The target was a phasin family protein from Rhodobacterales.

Target sequence: MGRSKTDTGAGSATATTMAGGPEAMRAWQAVFSESTRFISDRLQQDLETQKAMLACKTPAELLQVQAEFYKTAMDQYAKEAAHLYELMSKATESSLKQAGTAFSRGYDDVPL

Starting antibody Fv, numbered sequentially along each chain: VH: EVKLQESGPSLVKPSQTLSLTCSVTGDSPPFTPDSWIRQFPGNRLEYMGFVFHIHMAYYNPSLKSRISITRDTSKNQYYLDLNSVTTEDTAVYYCANYRNEYWGQGTTVTVSS VL: DIELTQSPATLSVTPGNSVSISCRASQSVILLLHLFNLFWYQQKSHESPRLLIKYATFYLSGIPSRFSGSGSGTDFTLSINSVETEDLAVYFCQQQINEQLTFGGGTKLEIK

Backbone model:
Amino acid sequence: MGRSKTDTGAGSATATTMAGGPEAMRAWQAVFSESTRFISDRLQQDLETQKAMLACKTPAELLQVQAEFYKTAMDQYAKEAAHLYELMSKATESSLKQAGTAFSRGYDDVPL
Amino acid sequence: EVKLQESGPSLVKPSQTLSLTCSVTGDSPPFTPDSWIRQFPGNRLEYMGFVFHIHMAYYNPSLKSRISITRDTSKNQYYLDLNSVTTEDTAVYYCANYRNEYWGQGTTVTVSS
Amino acid sequence: DIELTQSPATLSVTPGNSVSISCRASQSVILLLHLFNLFWYQQKSHESPRLLIKYATFYLSGIPSRFSGSGSGTDFTLSINSVETEDLAVYFCQQQINEQLTFGGGTKLEIK
Repeated sequence: MGRSKTDTGAGSATATTMAGGPEAMRAWQAVFSESTRFISDRLQQDLETQKAMLACKTPAELLQVQAEFYKTAMDQYAKEAAHLYELMSKATESSLKQAGTAFSRGYDDVPL
Repeated sequence: EVKLQESGPSLVKPSQTLSLTCSVTGDSPPFTPDSWIRQFPGNRLEYMGFVFHIHMAYYNPSLKSRISITRDTSKNQYYLDLNSVTTEDTAVYYCANYRNEYWGQGTTVTVSS
Repeated sequence: DIELTQSPATLSVTPGNSVSISCRASQSVILLLHLFNLFWYQQKSHESPRLLIKYATFYLSGIPSRFSGSGSGTDFTLSINSVETEDLAVYFCQQQINEQLTFGGGTKLEIK
């Protein structure tokens, strides 16, 4: 049964041209997926913080919510930047290995 | 890495208060309201509630007047108090972060006379 | 309040075959456009639940590629291609809309 699997052909062709192979394409898809996940998480936390600020009854509570939000956001952005850098480095390495493998794979690996 | 660990009594008598502690160690979580989930015999999971920011708690309506979740940010500890327990509160209790990405090991609590 | 109905309750499969687990929500769990606040967990015996998939379709690091999530609106599916013996577990869906987190009833996957 190849129902949903056959629908990826058009996207695969585009990604293959850019990334240079299936393994490299998967690595770059991981970068995109992680970025989307992070944005979704940040959006939800921003909305939750807005609700918390509206529920504050004193200026001191409001300042505390804002301080916790700011500290948490800064920490998350810093950690995400490092995480994305690592994913992008792996994706770049995969693309270079695909190119190098294509050049170094002579007929040593093929029986004819 | 964030590590969550539940602690508290394993046996509680009916009508008493169940009190559990969640300790958080490791990398400081970026934003983690502490939450509590329990699992009944037969595998059913029930989300109990969480604490968000300062003193903002959201509780499952089925537990509304019996539950209190609090935190001590200086100790990185979160607390569950469940009042007036019955044998139907027998379960494995987990602490977790709000988005449930990190779970503790769970602690089995039996309510029995 | 959003109810999640999982089916089947129990599923028995021979290693190497593929399975699908259904989760149906009583209301839409849409967060943004094509992004859904639906999550999948695996719980092996005597262990805590482990998050497999966020936002219906996004894999976490370290999750085997044989796991995939799909669906939209109110109907969601966890698929396991080429089931392995280590996949023996109970699987739960969860929604996280409006601070009203709820879990599905669980699906026990048995391996023969």

All structures and binding changes described here were predicted by computation, not observed.

Heavy Phe31→Ser/His53→Phe/Ile54→Ala yielded a predicted binder equivalent to the starting design, which remained the template, the best design so far. The swaps removed an aromatic ring from CDR-H1, and in CDR-H2 exchanged a polar ring for a nonpolar one and shortened its neighbour. Neither design had a reliable placement on the target, so no contacts could be compared.

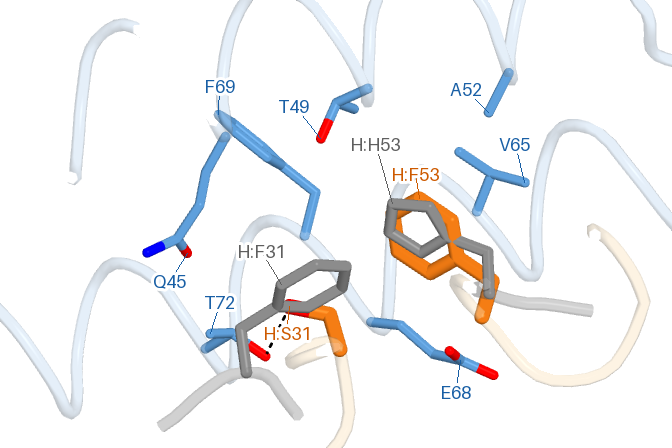
Heavy His53→Phe and Phe31→Ser with target Thr49, Val65, Glu68 and Phe69, with old side chains gray, new ones orange and target residues blue. These views use one predicted model apiece and draw its polar contacts as dashes; the discussion ignores those that don't recur across predictions.

Predicted binding after heavy Phe52→Leu/Arg99→Pro was weaker. CDR-H2 lost a ring, while CDR-H3 traded a positive charge for a rigid backbone. Either could have been costly, but the placement remained too uncertain to tell.

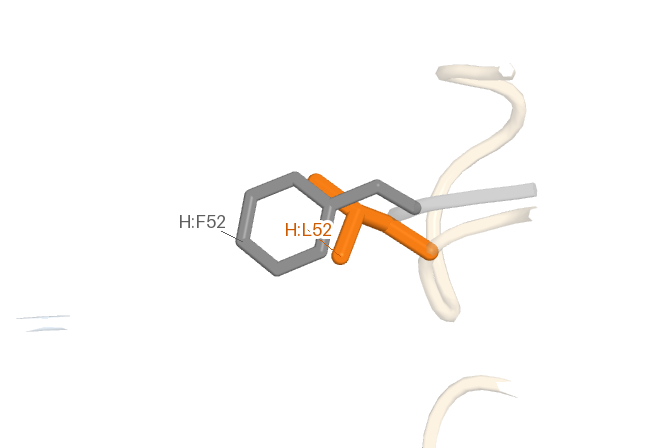
Heavy Phe52→Leu, with no target residue near enough to be drawn.

For heavy Arg99→Lys with light Leu32→Asn, the prediction was essentially no change in affinity. The first swap conserved the charge, and the second made CDR-L1 more polar. No dependable binding mode emerged, and the template stood.

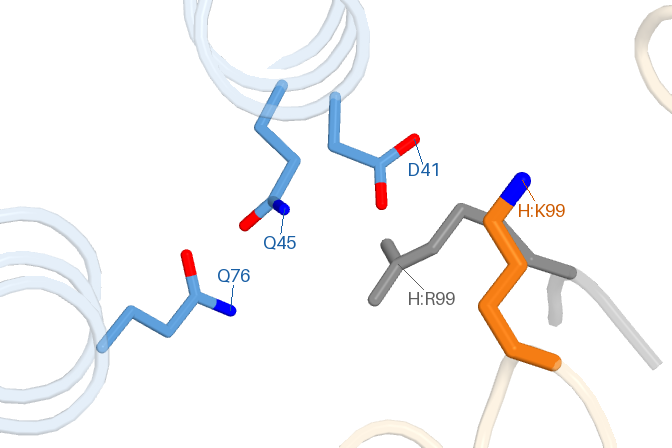
Heavy Arg99→Lys with target Asp41, Gln45 and Gln76.

With heavy Pro30→Phe and light Tyr55→Trp, the modelled complex seemed more loosely bound. Both swaps added aromatic bulk, in CDR-H1 and CDR-L2 respectively, but no trustworthy contacts explained the decline.

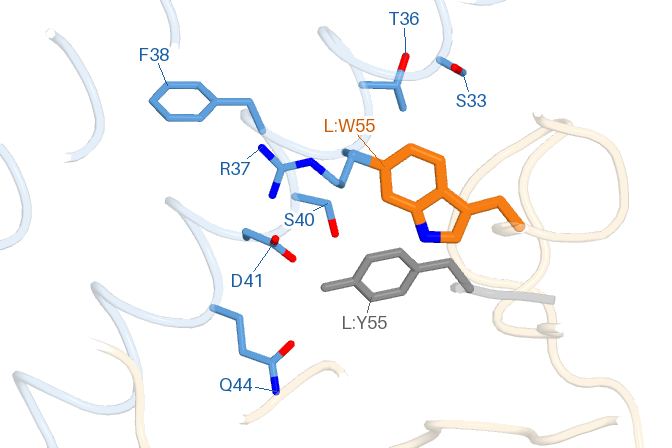
Light Tyr55→Trp with target Arg37, Ser40 and Asp41.

Heavy Phe31→Leu/Tyr98→His appeared neutral for predicted binding. This variant did settle into a defined position, with heavy Leu31 against target Glu68 and heavy His98, in CDR-H3, hydrogen-bonded to target Glu48. Histidine can donate such a bond to a carboxylate, but the clearer placement brought no advantage, and the swaps were not kept.

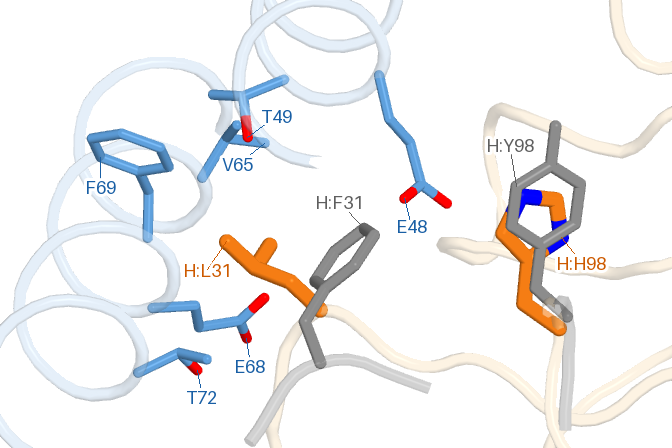
Heavy Phe31→Leu and Tyr98→His with target Glu48, Val65, Glu68 and Phe69.

Heavy Arg99→Gln with light Tyr55→Trp was expected to make the binder less potent. One swap removed a charge and the other a hydroxyl, and again the placement was unresolved. Both variants carrying light Trp55 had now fallen behind, casting suspicion on it without isolating it.

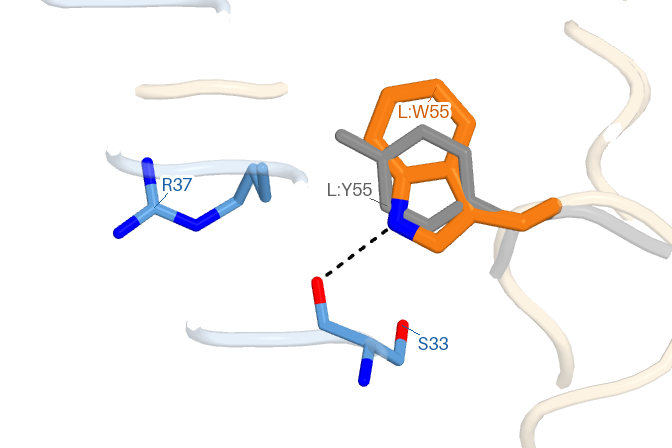
Light Tyr55→Trp with target Ser33 and Arg37.

Heavy Phe31→Ser/His53→Leu yielded a looser binder in the model, with no credible contacts to explain it. Heavy Ser31 had also appeared in the neutral first variant, so the difference may have come from leucine replacing phenylalanine at heavy 53, or from retaining heavy Ile54.

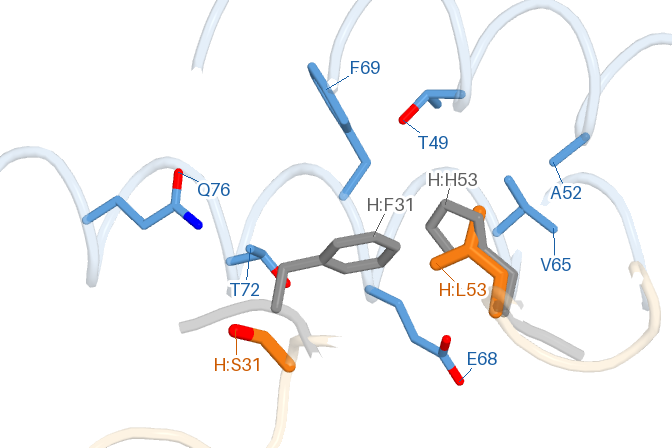
Heavy His53→Leu and Phe31→Ser with target Val65, Glu68, Phe69 and Thr72.

Predicted binding after heavy Pro30→Thr/His53→Phe/Met56→Tyr was stronger, and this variant became the template. An uncertain placement gave way to a defined one. Heavy Thr30 rested on target Thr72, heavy Phe53 lay across target Gln64, Val65 and Glu68, and heavy Tyr56 covered target Lys51 and Ala52. The rings plausibly suited these helical surfaces, where small nonpolar residues adjoin the hydrocarbon stems of long polar ones. No single swap could be credited, and Phe53 had earlier been part of a neutral combination.

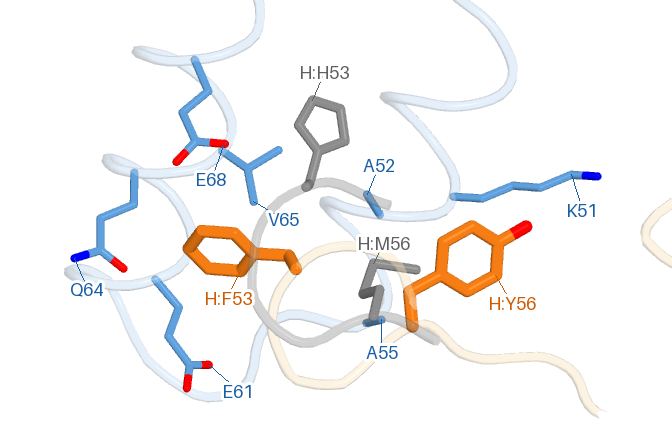
Heavy His53→Phe and Met56→Tyr with target Lys51, Ala52, Gln64, Val65 and Glu68.

For heavy Phe53→Trp/Tyr56→Phe with light Leu60→Ala, the prediction was a loss of affinity. The two heavy rings had been seated around target Val65 and Ala52, whereas light Leu60, in CDR-L2, had only grazed target Arg37. The variant no longer docked reliably. A larger ring at heavy 53 or the missing hydroxyl at heavy 56 may have unsettled the fit.

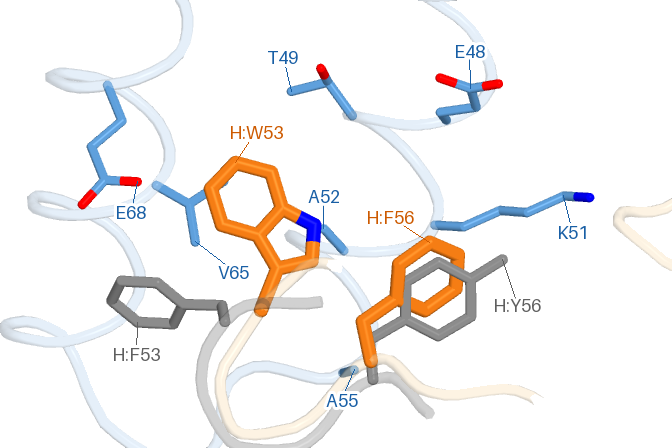
Heavy Phe53→Trp and Tyr56→Phe with target Lys51, Ala52, Val65 and Glu68.

With heavy Tyr98→Arg and light Lys54→Arg/Tyr59→Leu, the modelled complex seemed about as tightly bound, leaving the template unchanged. Heavy 98 went from packing against target Glu48 to forming a salt bridge with it. Light 54, a framework position, switched its salt bridge from target Asp41 to Glu34 but stayed pressed against the like-charged target Arg37. Light 59 lost a faint contact with target Ser33. These exchanges may simply have balanced out.

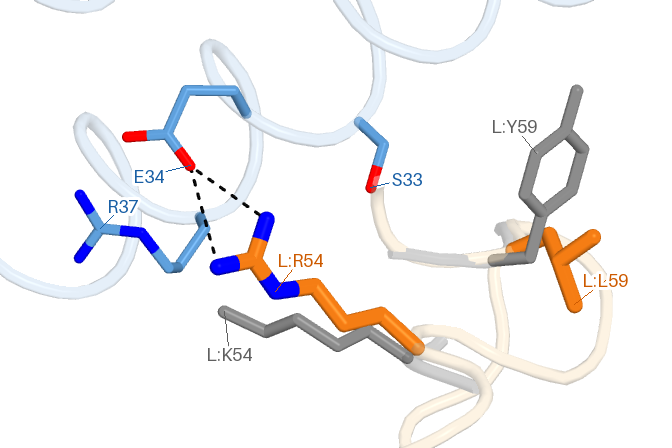
Light Lys54→Arg and Tyr59→Leu with target Ser33, Glu34 and Arg37.

Heavy Pro29→Leu/Tyr56→Phe appeared to compromise predicted binding, and the defined placement was lost. Heavy Pro29 had merely brushed target Lys71, while heavy Tyr56 had covered target Lys51 and Ala52. This second setback with Phe56 suggested that the hydroxyl mattered, although removing proline could also have reshaped CDR-H1.

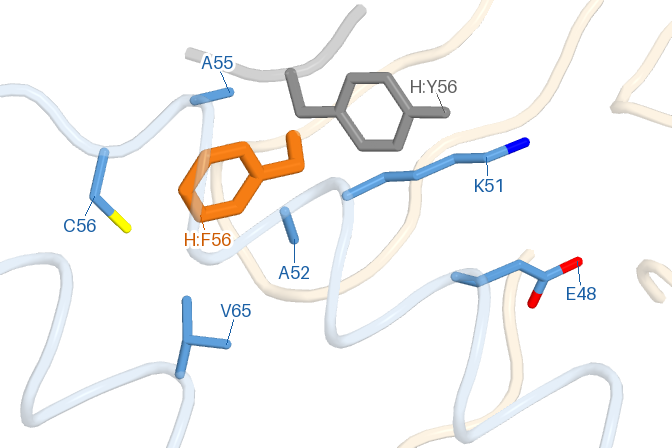
Heavy Tyr56→Phe with target Glu48, Lys51, Ala52 and Ala55.

Heavy Asp34→Trp with light Leu31→Asn was expected to make the binder more potent, and both were carried forward. In CDR-L1, Leu31 had made only glancing contact with target Gln44 and Leu47, whereas Asn31 hydrogen-bonded to target Ser40, a natural partner for a small amide. Heavy 34 had no lasting contact before or after, so any contribution was probably indirect.

Elsewhere, heavy Arg99 gave up a salt bridge with target Glu48 for a hydrogen bond to the backbone of target Asp41, and heavy Glu101 no longer crowded that like-charged aspartate. Heavy Phe53 and light Leu33 gained packing on target Cys56 and Ile39 respectively, while light Phe58 left target Thr36.

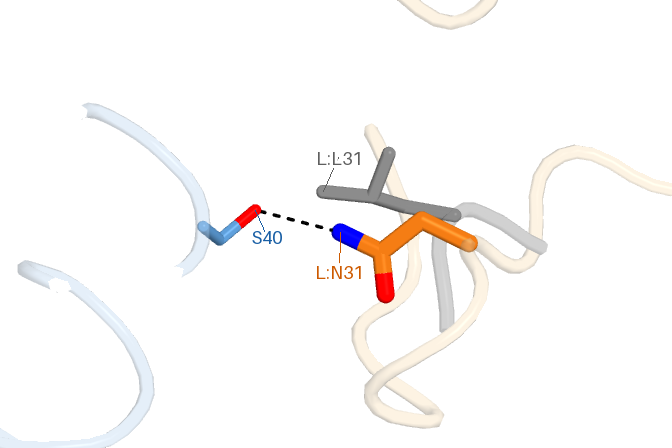
Light Leu31→Asn with target Ser40.

Heavy His55→Phe with light Leu33→Trp yielded a far looser predicted binder, with no reliable placement. Heavy His55 had lain against target Ala55 and Lys57 and hydrogen-bonded to target Glu61, a bond phenylalanine cannot make. Light Leu33 had nestled among target Ile39, Ser40 and Leu43, where tryptophan may have been too large. Either could have accounted for the drop.

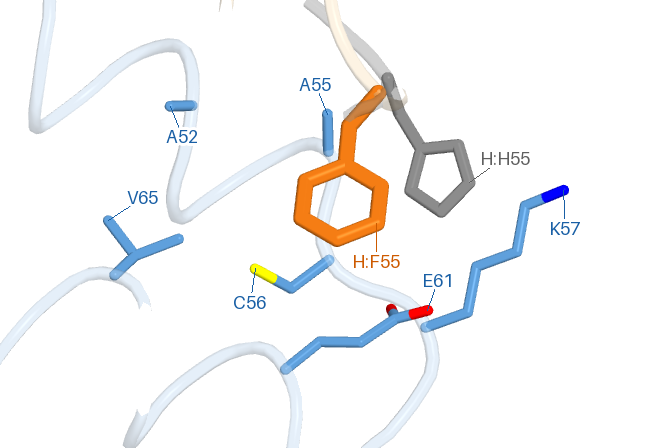
Heavy His55→Phe with target Ala55, Lys57 and Glu61.

Predicted binding after heavy Pro33→Arg/Tyr58→Glu was stronger, making this the new template. In CDR-H1, Pro33 had packed against target Glu48, and Arg33 kept that contact while adding a salt bridge. Heavy 58 made no steady contact in either form. Heavy Thr30 gained a hydrogen bond to target Glu68, and heavy Phe31 gained packing and a backbone hydrogen bond with target Gln45. Meanwhile, heavy Phe53 and Ile54 lost packing around target Cys56 and Glu61. The charge pair and a better-seated CDR-H1 were plausible causes, though the swaps were never separated.

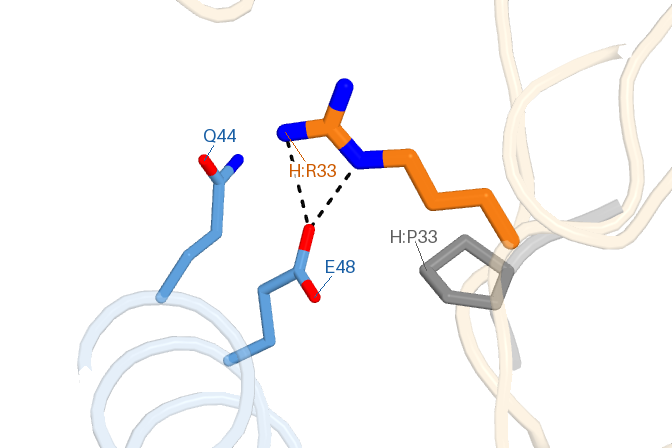
Heavy Pro33→Arg with target Gln44 and Glu48.

For heavy Ile54→Ala with light Asn37→Arg/Leu101→Trp, the prediction was a loss of affinity. Light Arg37 reached target Gln44 with a hydrogen bond where asparagine had made no steady contact, and heavy Glu58 gained a salt bridge to target Lys51. However, light Glu99 lost its own bridge to that lysine, and light 101, in CDR-L3, stayed unengaged. Heavy 54 lost its faint touch on target Glu61 and Val65, while heavy Phe53 and His55 lost packing on target Glu68 and Glu61 respectively. The loosened CDR-H2 may have outweighed the new bonds.

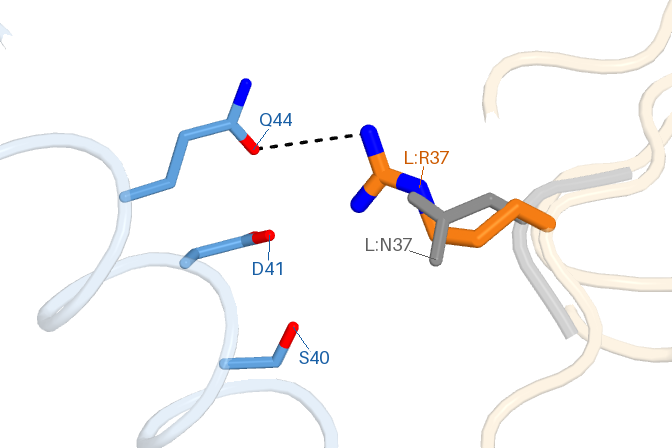
Light Asn37→Arg with target Ser40, Asp41 and Gln44.

The best design therefore combined heavy Pro30→Thr/Pro33→Arg/Asp34→Trp/His53→Phe/Met56→Tyr/Tyr58→Glu with light Leu31→Asn. Its predicted binding was far better than that of the starting design, although its interface was modelled with only moderate confidence.

Final sequence: VH: EVKLQESGPSLVKPSQTLSLTCSVTGDSPTFTRWSWIRQFPGNRLEYMGFVFFIHYAEYNPSLKSRISITRDTSKNQYYLDLNSVTTEDTAVYYCANYRNEYWGQGTTVTVSS VL: DIELTQSPATLSVTPGNSVSISCRASQSVINLLHLFNLFWYQQKSHESPRLLIKYATFYLSGIPSRFSGSGSGTDFTLSINSVETEDLAVYFCQQQINEQLTFGGGTKLEIK

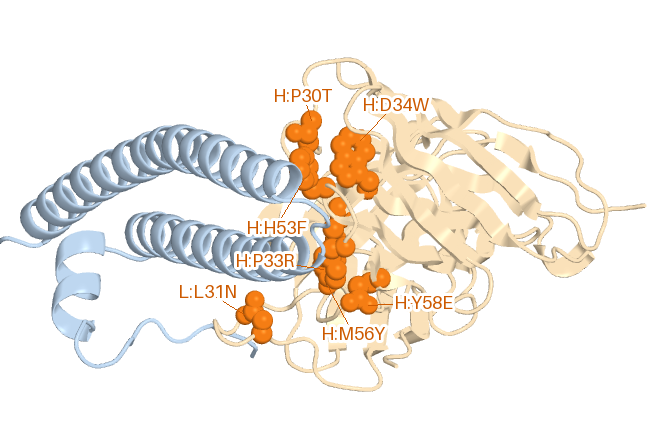
The whole final complex, with the target pale blue, the binder pale orange and side chains that differ from the start as orange spheres.

Against this largely helical target, the predictions favored aromatic packing bordered by matched polar groups. Heavy Phe31 and Phe53 covered the surface around target Val65 and Glu68, while heavy Phe52 and Tyr56 covered target Glu48 and Ala52. Light Leu33, Leu35 and Phe58 supplied nonpolar packing between target Ser33 and Ser40.

The favored polar partners were hydroxyls at heavy Thr30, heavy Tyr56 and light Tyr55, bonding to target Glu68, Lys51 and Asp41 respectively. Heavy His55 served target Glu61, and light Asn31 served target Ser40. Heavy Arg33 and Arg99 paired with target Glu48 and Asp41, and light Glu99 with target Lys51. Light Lys54 remained unfavorably close to target Arg37.

Although no swap was tested alone, the predictions argued against phenylalanine at heavy 55 or 56, removing the charge at heavy 99, and tryptophan at heavy 53, light 33 or light 55. They also gave little reward for new polar bonds that came at the expense of existing packing.